Side-chain substitutions in a nanobody directed at a DNA repair methyltransferase

The target is methylated-DNA-(protein)-cysteine S-methyltransferase from Saccharophagus degradans, or possibly one domain of it: MSKDAIYIALAQIPQGKVVSYGELGRRAGLANAGRYVGTTLKQLPPNTQLPWHRVVNSKRELSFPEGSECHVRQRRRLEAEGIVFINGRIDKSNFIN

The starting binder is a nanobody, numbered sequentially along its chain: QVQLQESGGGLVQAGGSLTLSCAVSGLTSSNNVMGWFRQAPGKEREFVAAIISSDGRTYYTDSVKGRFTISRDNAKNTVFLQMNSLKPEDTAVYYCAAMSNPPYFNVNSELDYMYWGQGTQVTVSS

Structure prediction before any mutation:
């Protein structure tokens, strides 16, 4: 299933690196699938070990509103991996494209 | 704003039982997670149990499965941890924790919980 291909690709994103929704789709063998990837990530179970926090938008920013709980959770996880945000953006050196 | 207050801790002999309570105020999301974590002296804080408000699903760390039960009183905004067959290894400070607005979380990850109580001491003597 396409969902399984996304999960397999997600599992391969290393600690300290992030990928865009579109690039994760391409790594799963799907063209132009960024929206589908986003929908698929929402379906992860509450005990998932998959690194959903390593998926960001193409501007290297978190997709959630600043101050929301989802934004705080993702930022905390990425900072714990050593990622630094400058003006809400992750450096290109951490971005797999 | 959101406040969590634990109670029910104390000293109990091995094999005994204890019920912890967590009074919750200010948590407005109907889609929330309540959890219990514990920290033994000299150890990292670890996940114990969680309950998902929307469907009542529960999760437990392996060492407490079959002995501990997490539950929620919907009418009183109170979360409980029933602890049976207690062992000296269960001695710890127990913390109640909460988060709202799933998705994108793991019930096991303390980093994902937004709100924390001050903790209650549980001591299990041999």
């Amino acid at each position: 299933m396409s969902k399984d291909a996304i999960y397999i690709a997600l599992a391969q994103i290393p600690q300290g690196k992030v990928v865009s929704y579109g690039e994760l789709g391409r790594r799963a063998g799907l063209a132009n699938a960024g929206r589908y990837v986003g929908t698929t990530l929402k379906q992860l179970p509450p005990n998932t070990q998959l690194p959903w926090h390593r998926v960001v938008n193409s501007k290297r920013e978190l997709s959630f509103p600043e101050g929301s709980e989802c934004h705080v959770r993702q930022r905390r996880r990425l900072e714990a991996e050593g990622i630094v945000f400058i003006n809400g953006r992750i450096d290109k050196s951490n971005f797999i494209n | 704003q959101v406040q969590l207050q634990e109670s029910g801790g104390g000293l109990v002999q091995a094999g005994g039982s204890l019920t912890l309570s967590c009074a919750v105020s200010g948590l407005t999301s109907s889609n929330n997670v309540m959890g219990w974590f514990r920290q033994a002296p000299g150890k990292e804080r670890e996940f114990v149990a969680a309950i998902i408000s929307s469907d009542g699903r529960t999760y437990y760390t392996d060492s407490v499965k079959g002995r501990f039960t997490i539950s929620r009183d919907n009418a009183k905004n109170t979360v409980f941890l029933q602890m049976n067959s207690l062992k000296p290894e269960d001695t710890a400070v127990y913390y109640c924790a909460a988060m709202s607005n799933p998705p994108y979380f793991n019930v096991n990850s303390e980093l994902d919980y937004m709100y924390w109580g001050q903790g209650t001491q549980v001591t299990v003597s041999s």

All structures here are predicted, and every binding outcome is computed from them rather than measured.

Once Tyr104 to His and Asn108 to Ser are made in CDR3, the binder is predicted to grip the target far more loosely than the starting design, which remains the incumbent. Binder Tyr104 lies among target Leu41, Lys42, Trp52, Phe64 and Cys70 and hydrogen-bonds to the Gly38 backbone, whereas binder Asn108 only grazes target Gln49. The mutant has no reliable placement on the target. A smaller, more polar ring may suit this largely hydrophobic pocket poorly, although the two substitutions cannot be separated.

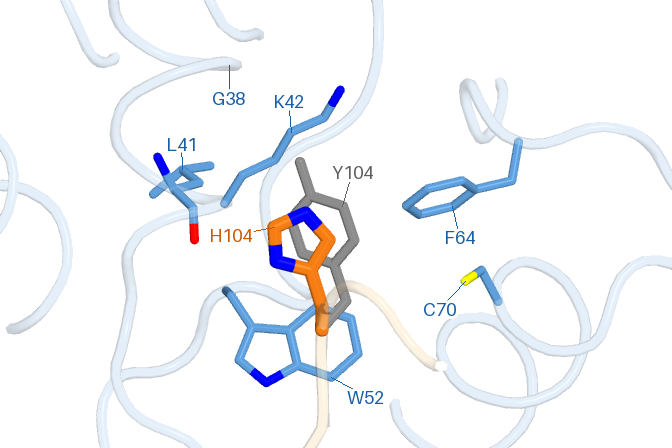
Binder Tyr104 to His beside target Leu41, Trp52 and Phe64, with the old side chain gray, the new one orange and target residues blue. Throughout, dashed lines are the polar contacts of just the one model drawn; a bond that most other predictions lack is treated as absent in the text.

Asn101 to Leu with Tyr115 to Lys, both in CDR3, makes the binder stick less tightly in the prediction, and the pair is discarded. The backbone bond from binder Asn101 to target Arg73 and the hydrogen bond from binder Tyr115 to target Glu69 both disappear, and neither replacement finds a stable partner. Binder Pro102 gains contact with Arg73, but Ser100, Pro103 and Phe105 lose theirs, suggesting that the loop has shifted.

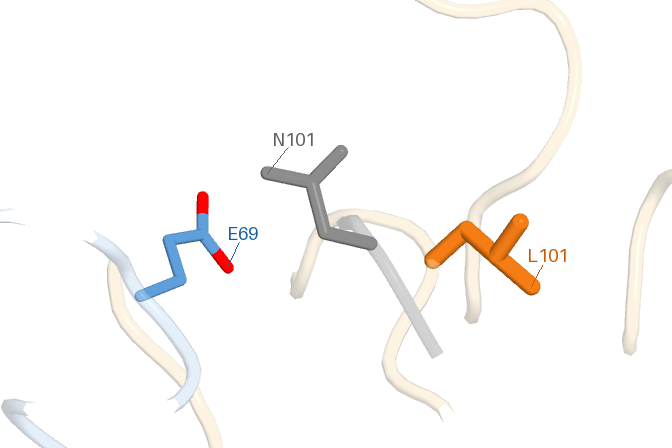
Binder Asn101 to Leu beside target Glu69.

For Asn106 to Arg with Asp112 to Lys in CDR3, predicted binding moves sharply downward, and the incumbent stands. Binder Asn106 touches target Asn47 and bonds to the Thr48 backbone, while binder Asp112 rests against target Arg73 and forms a salt bridge with Arg77. No dependable complex emerges for the mutant. Removing that bridge and bringing two positive charges toward these arginines plausibly causes repulsion.

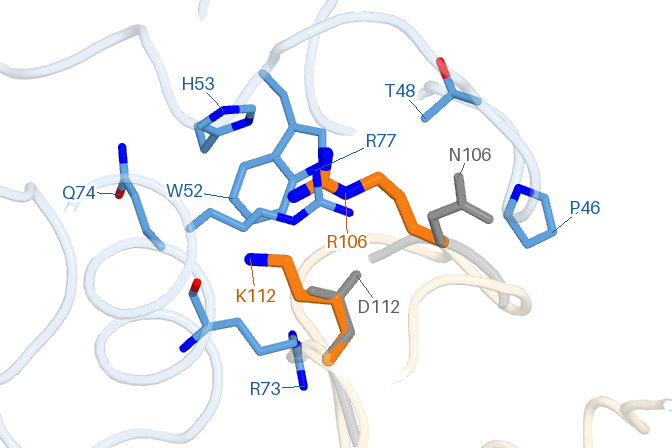
Binder Asn106 to Arg and Asp112 to Lys, overlaid on the earlier pose, with target Thr48, Arg73 and Arg77.

The Leu111 to Phe mutant has a looser predicted grip than the incumbent and is set aside. This CDR3 leucine bonds to target Arg76 through its backbone, which phenylalanine could equally do, yet the mutant's placement is uncertain. The contacts do not explain the loss.

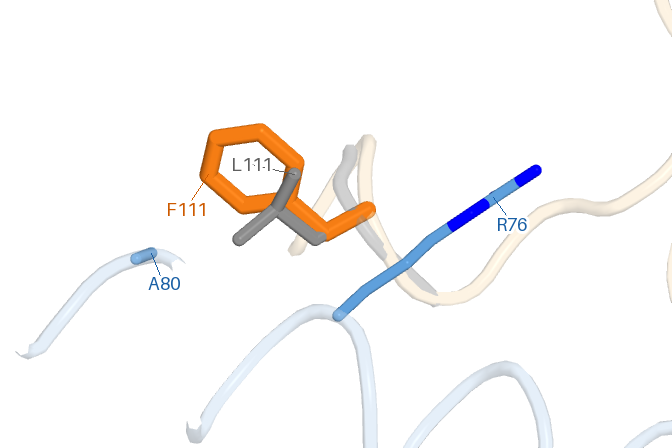
Binder Leu111 to Phe beside target Arg76 and Ala80.

With Met99 to Leu and Pro103 to Gln in CDR3, the binder is expected to grip far more tightly, and this mutant becomes the incumbent. Binder Leu99 only brushes target Arg73, against which methionine rested, and Gln103 keeps proline's backbone bond to that arginine. Binder Asn101 gains contact and a backbone bond with target Glu69, while Tyr104 shifts its hydrogen bond from target Gly38 to the Lys42 backbone. Binder Tyr59 loses target Pro46, and Ser100 loses its bond to Arg73. Releasing proline's constraint may let the loop settle better, but neither substitution is tested alone.

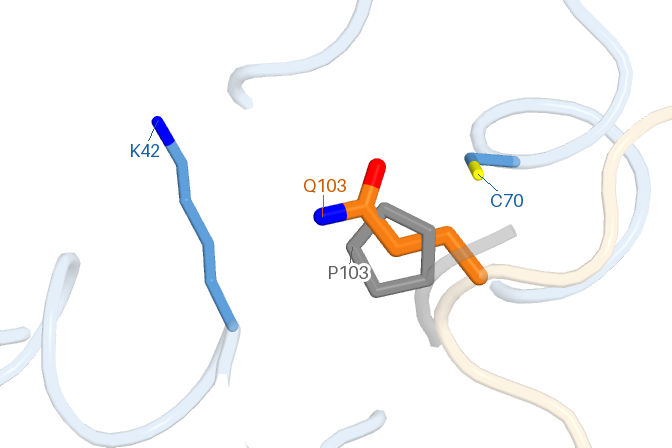
Binder Pro103 to Gln beside target Lys42 and Cys70.

Put simply, Tyr104 to Gln makes the modelled binder stick much less tightly, and tyrosine is kept. The ring fills the pocket around target Leu41, Trp52 and Phe64, whereas glutamine yields no credible bound arrangement. In this version of the loop, the interface appears to depend on that aromatic contact.

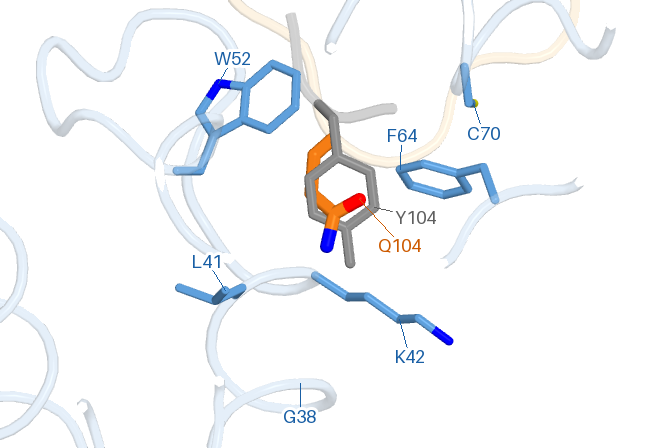
Binder Tyr104 to Gln with target Leu41, Lys42, Trp52 and Phe64.

The computed effect of Ile52 to Trp in CDR2 is a steep fall in binding, so isoleucine stays. The tryptophan presses against target Pro46, which isoleucine only skims, but binder Tyr59 and Val107 both lose their contacts with target Asn47. The bulky ring probably gains its own contact by displacing its neighbours from this target loop.

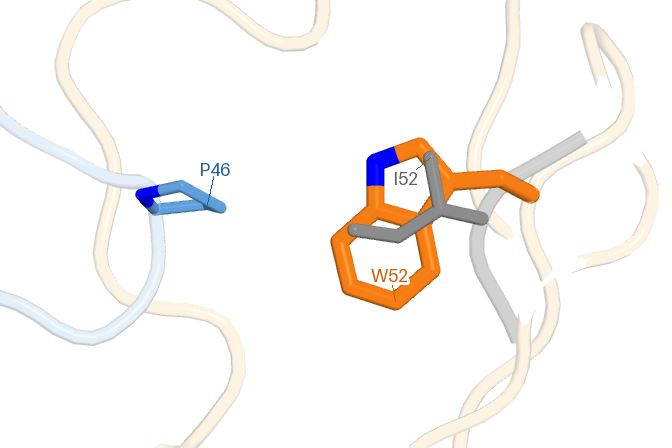
Binder Ile52 to Trp beside target Pro46.

The Asn101 to Val mutant's predicted grip is tighter than before, making it the new incumbent. Valine preserves the backbone bonds to target Glu69 and Arg73 and still lies against Glu69. Elsewhere, binder Tyr59 regains target Pro46, Val107 trades its Asn47 contacts for a backbone-to-backbone bond with Pro46, and Tyr104 loses its bond to target Lys42. Since the contacts at position 101 are unchanged, the compact, branched side chain may act by steadying the loop.

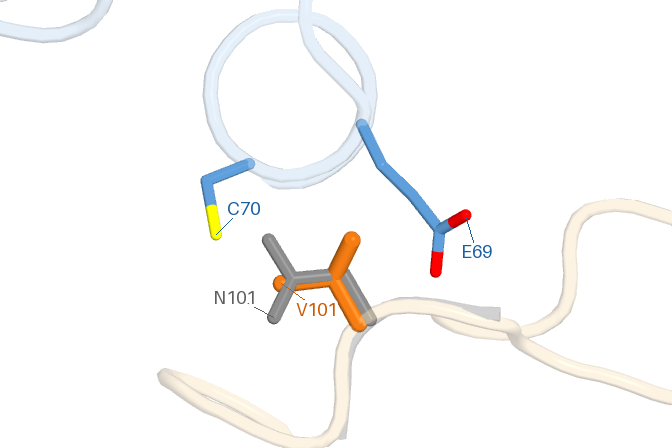
Binder Asn101 to Val beside target Glu69 and Cys70.

Once Ile52 to Phe and Asp112 to Phe are introduced, the binder is predicted to hold far more loosely than the incumbent, and neither is retained. Binder Ile52 now sits against target Pro46, and Asp112 engages both target Arg73 and Arg77. The mutant cannot be placed with confidence. Crowding at Pro46 and loss of the salt bridge are both plausible causes.

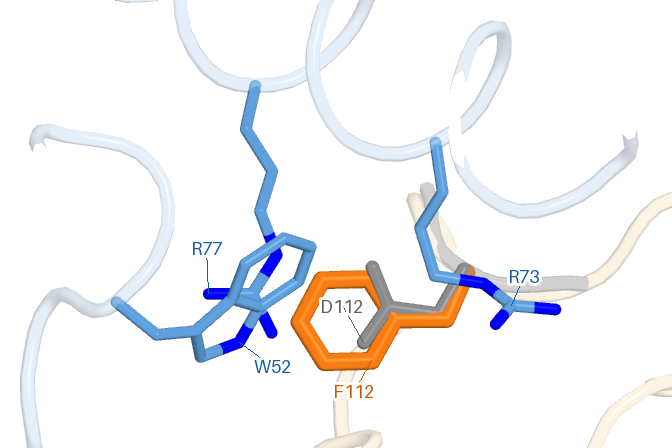
Binder Asp112 to Phe, overlaid on the earlier pose, with target Trp52, Arg73 and Arg77.

Tyr104 to Gln, now made alongside Val101, leaves the modelled binder sticking about as tightly as before, and the incumbent is unchanged. Glutamine keeps target Leu41 and Trp52 but gives up Lys42, Phe64 and the backbone bond to Arg73. Binder Val101 and Gln103 move against target Cys70, and binder Arg57 reaches Pro46. These gains may compensate, so the cost of losing the ring evidently depends on the surrounding loop.

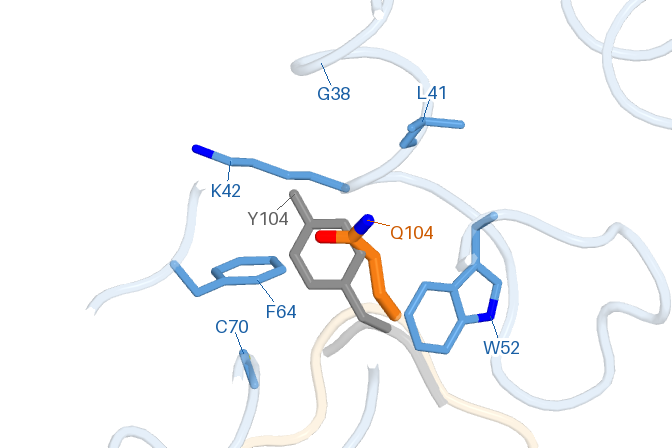
Binder Tyr104 to Gln with target Leu41, Trp52, Phe64 and Cys70.

For Tyr59 to Val in CDR2 combined with Tyr104 to Gln, the predicted direction of binding is downward, and the pair is dropped. Gln104 behaves as it did alone, but Val59 loses the tyrosine's hold on target Pro46 and Asn47. Because the glutamine alone is neutral here, the loss points to valine, which is probably too short to reach the target loop.

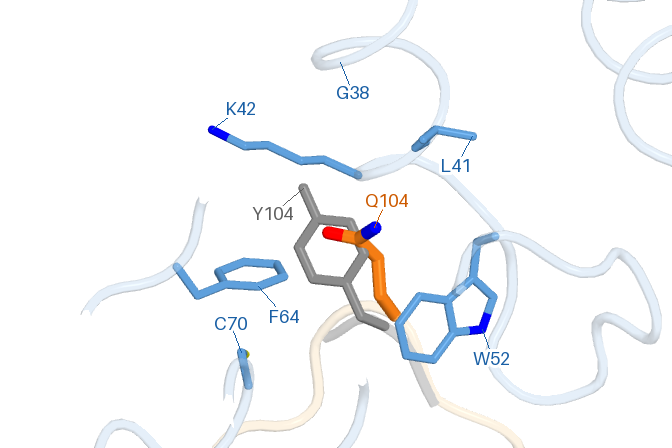
Binder Tyr104 to Gln with target Gly38, Leu41, Trp52 and Phe64.

The Arg57 to Ile mutant's expected grip is no tighter or looser than before, and arginine remains. This CDR2 residue has only marginal contact with target Pro46, and isoleucine has no lasting contact at all. The arginine therefore seems to contribute little.

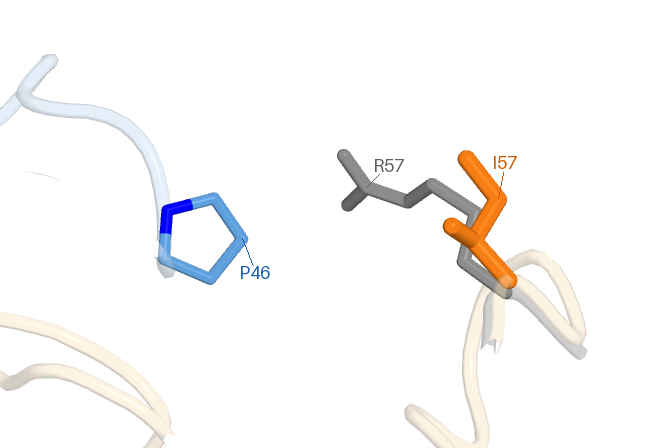
Binder Arg57 to Ile beside target Pro46.

With Arg57 to Tyr and Ser109 to Gly, the binder is predicted to grip much more loosely, leaving the incumbent in place. Both original residues are peripheral, with binder Arg57 grazing target Pro46 and Ser109, in CDR3, grazing target Arg77. The mutant nonetheless lacks a trustworthy pose. These faint contacts do not account for the result, although glycine might make the loop too flexible.

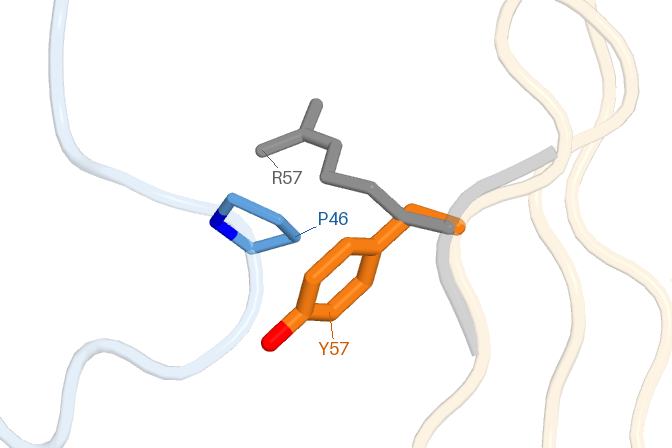
Binder Arg57 to Tyr, overlaid on the earlier pose, beside target Pro46.

Tyr59 to Phe with Tyr104 to Ser makes the binder stick far less tightly in the model, and it is not carried forward. Phe59 retains target Pro46 and Asn47. Ser104 touches target Trp52 and Phe64 but loses Leu41, Lys42 and the backbone bond to Arg73, despite new contacts from binder Gln103 to Cys70 and Val107 to Pro46. An underfilled pocket is the likelier cause, since serine is much shorter than glutamine.

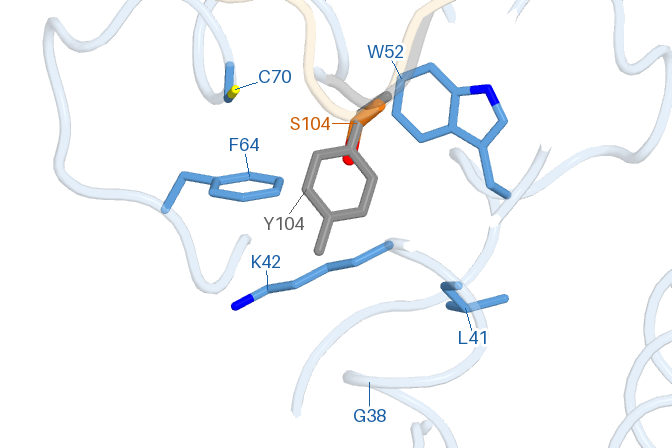
Binder Tyr104 to Ser with target Leu41, Lys42, Trp52 and Phe64.

Phe105 to Arg in CDR3 sends computed binding strongly downward, so phenylalanine is retained. Its ring spans target Pro46 and Arg73, whereas arginine keeps only Pro46. Binder Val101 gains target Cys70 but loses its backbone bond to Arg73. An aromatic face can lie favorably against an arginine, while a second positive charge is probably repelled.

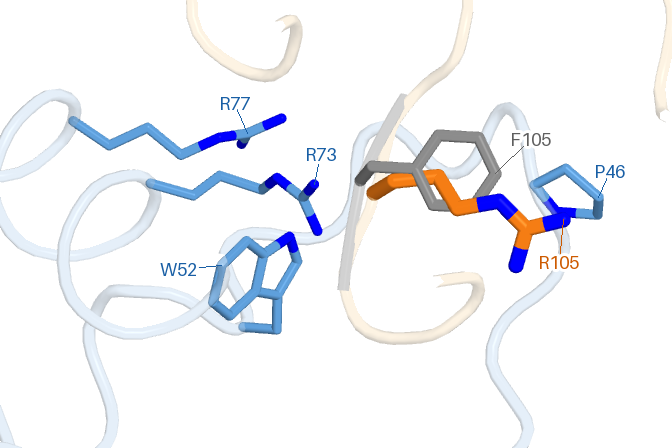
Binder Phe105 to Arg with target Pro46, Trp52, Arg73 and Arg77.

The mutant carrying Leu99 to Ile and Val101 to Phe has a looser predicted grip, and the incumbent holds. Ile99, like leucine, scarcely meets target Glu69 and Arg73. Phe101 keeps valine's contacts and adds target Cys70, while binder Arg57 gains Pro46. The contacts offer no explanation, though either substitution might strain the loop.

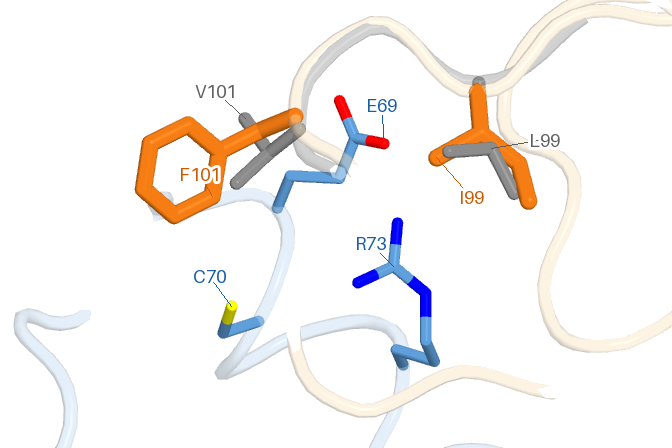
Binder Val101 to Phe and Leu99 to Ile with target Glu69, Cys70 and Arg73.

Once Tyr104 to Trp and Asn106 to Thr are made, the binder is expected to grip more tightly, and this mutant becomes the incumbent. Trp104 retains tyrosine's contacts and adds target Cys70. Thr106 preserves the contact with target Asn47 and the bond to the Thr48 backbone, and adds a hydrogen bond to Arg77. Binder Val101 also gains Cys70, and Val107 settles against Pro46. A fuller pocket, the extra bond, or both could be responsible.

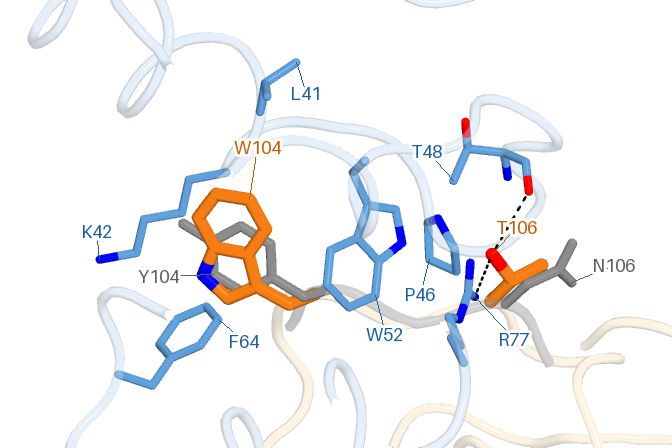
Binder Tyr104 to Trp and Asn106 to Thr with target Leu41, Thr48, Trp52, Phe64 and Arg77.

Put simply, Tyr59 to Phe with Trp104 to Tyr leaves predicted binding much as it was, and the incumbent is kept. Phe59 holds target Pro46 but loses Asn47, while Tyr104 reproduces all of tryptophan's contacts. Either ring thus seems adequate in the pocket, hinting that Thr106 contributed to the preceding gain, although the change at position 59 clouds the comparison.

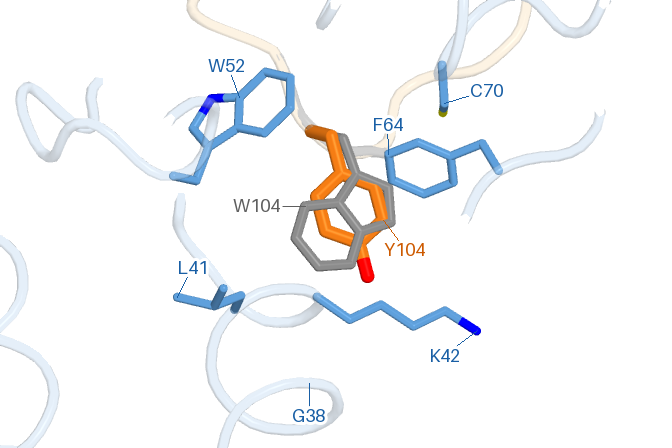
Binder Trp104 to Tyr with target Leu41, Trp52, Phe64 and Cys70.

For Val107 to Thr with Asp112 to Ala in CDR3, modelled binding drops sharply, and the incumbent survives. Binder Val107 rests on target Pro46 and bonds to its backbone, while Asp112 supplies the salt bridge to target Arg77. No convincing complex is found for the mutant. Alanine removes the charge and threonine makes a nonpolar contact more polar, so either could be costly.

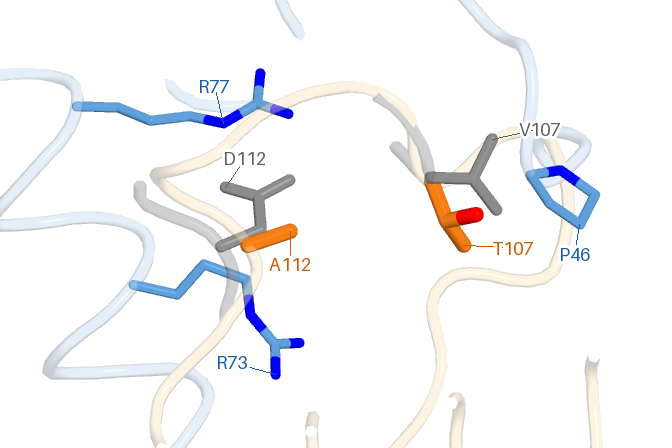
Binder Asp112 to Ala and Val107 to Thr, overlaid on the earlier pose, with target Pro46, Arg73 and Arg77.

The best design overall carries Met99 to Leu, Asn101 to Val, Pro103 to Gln, Tyr104 to Trp and Asn106 to Thr. Its interface is modelled with confidence, and it is predicted to bind far more tightly than the starting nanobody.

Its sequence is: QVQLQESGGGLVQAGGSLTLSCAVSGLTSSNNVMGWFRQAPGKEREFVAAIISSDGRTYYTDSVKGRFTISRDNAKNTVFLQMNSLKPEDTAVYYCAALSVPQWFTVNSELDYMYWGQGTQVTVSS

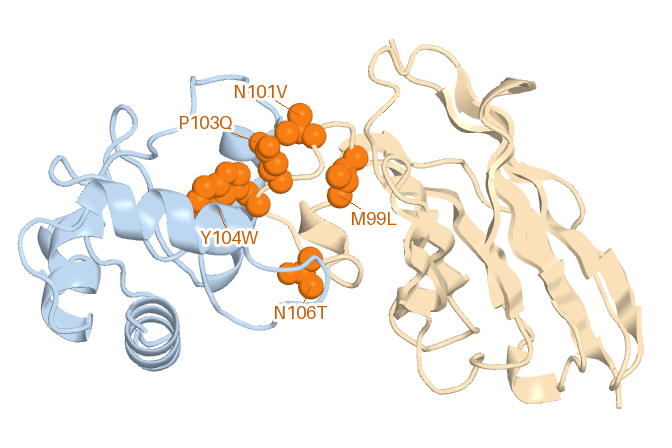
The whole final complex, with the target pale blue, the binder pale orange and side chains that differ from the start as orange spheres.

The predictions favor an interface carried mainly by CDR3. Binder position 104 is best served by tryptophan or tyrosine in the pocket of target Leu41, Lys42, Trp52, Phe64 and Cys70; glutamine is tolerated only in the loop containing Val101. Position 105 favors an aromatic ring between target Pro46 and Arg73, and position 101 a compact valine beside Glu69. Leu99 with Gln103 is favored as a pair, and Thr106 suitably links target Thr48 and Arg77. Asp112 appears worth keeping for its salt bridge, although it is only ever replaced alongside another residue. Around target Pro46, the models prefer an aromatic residue at binder position 59 and modest aliphatic ones at 52 and 107. They disfavor positive charge near target Arg73 and Arg77, bulky rings at binder positions 52 and 111, and a very small side chain at 104.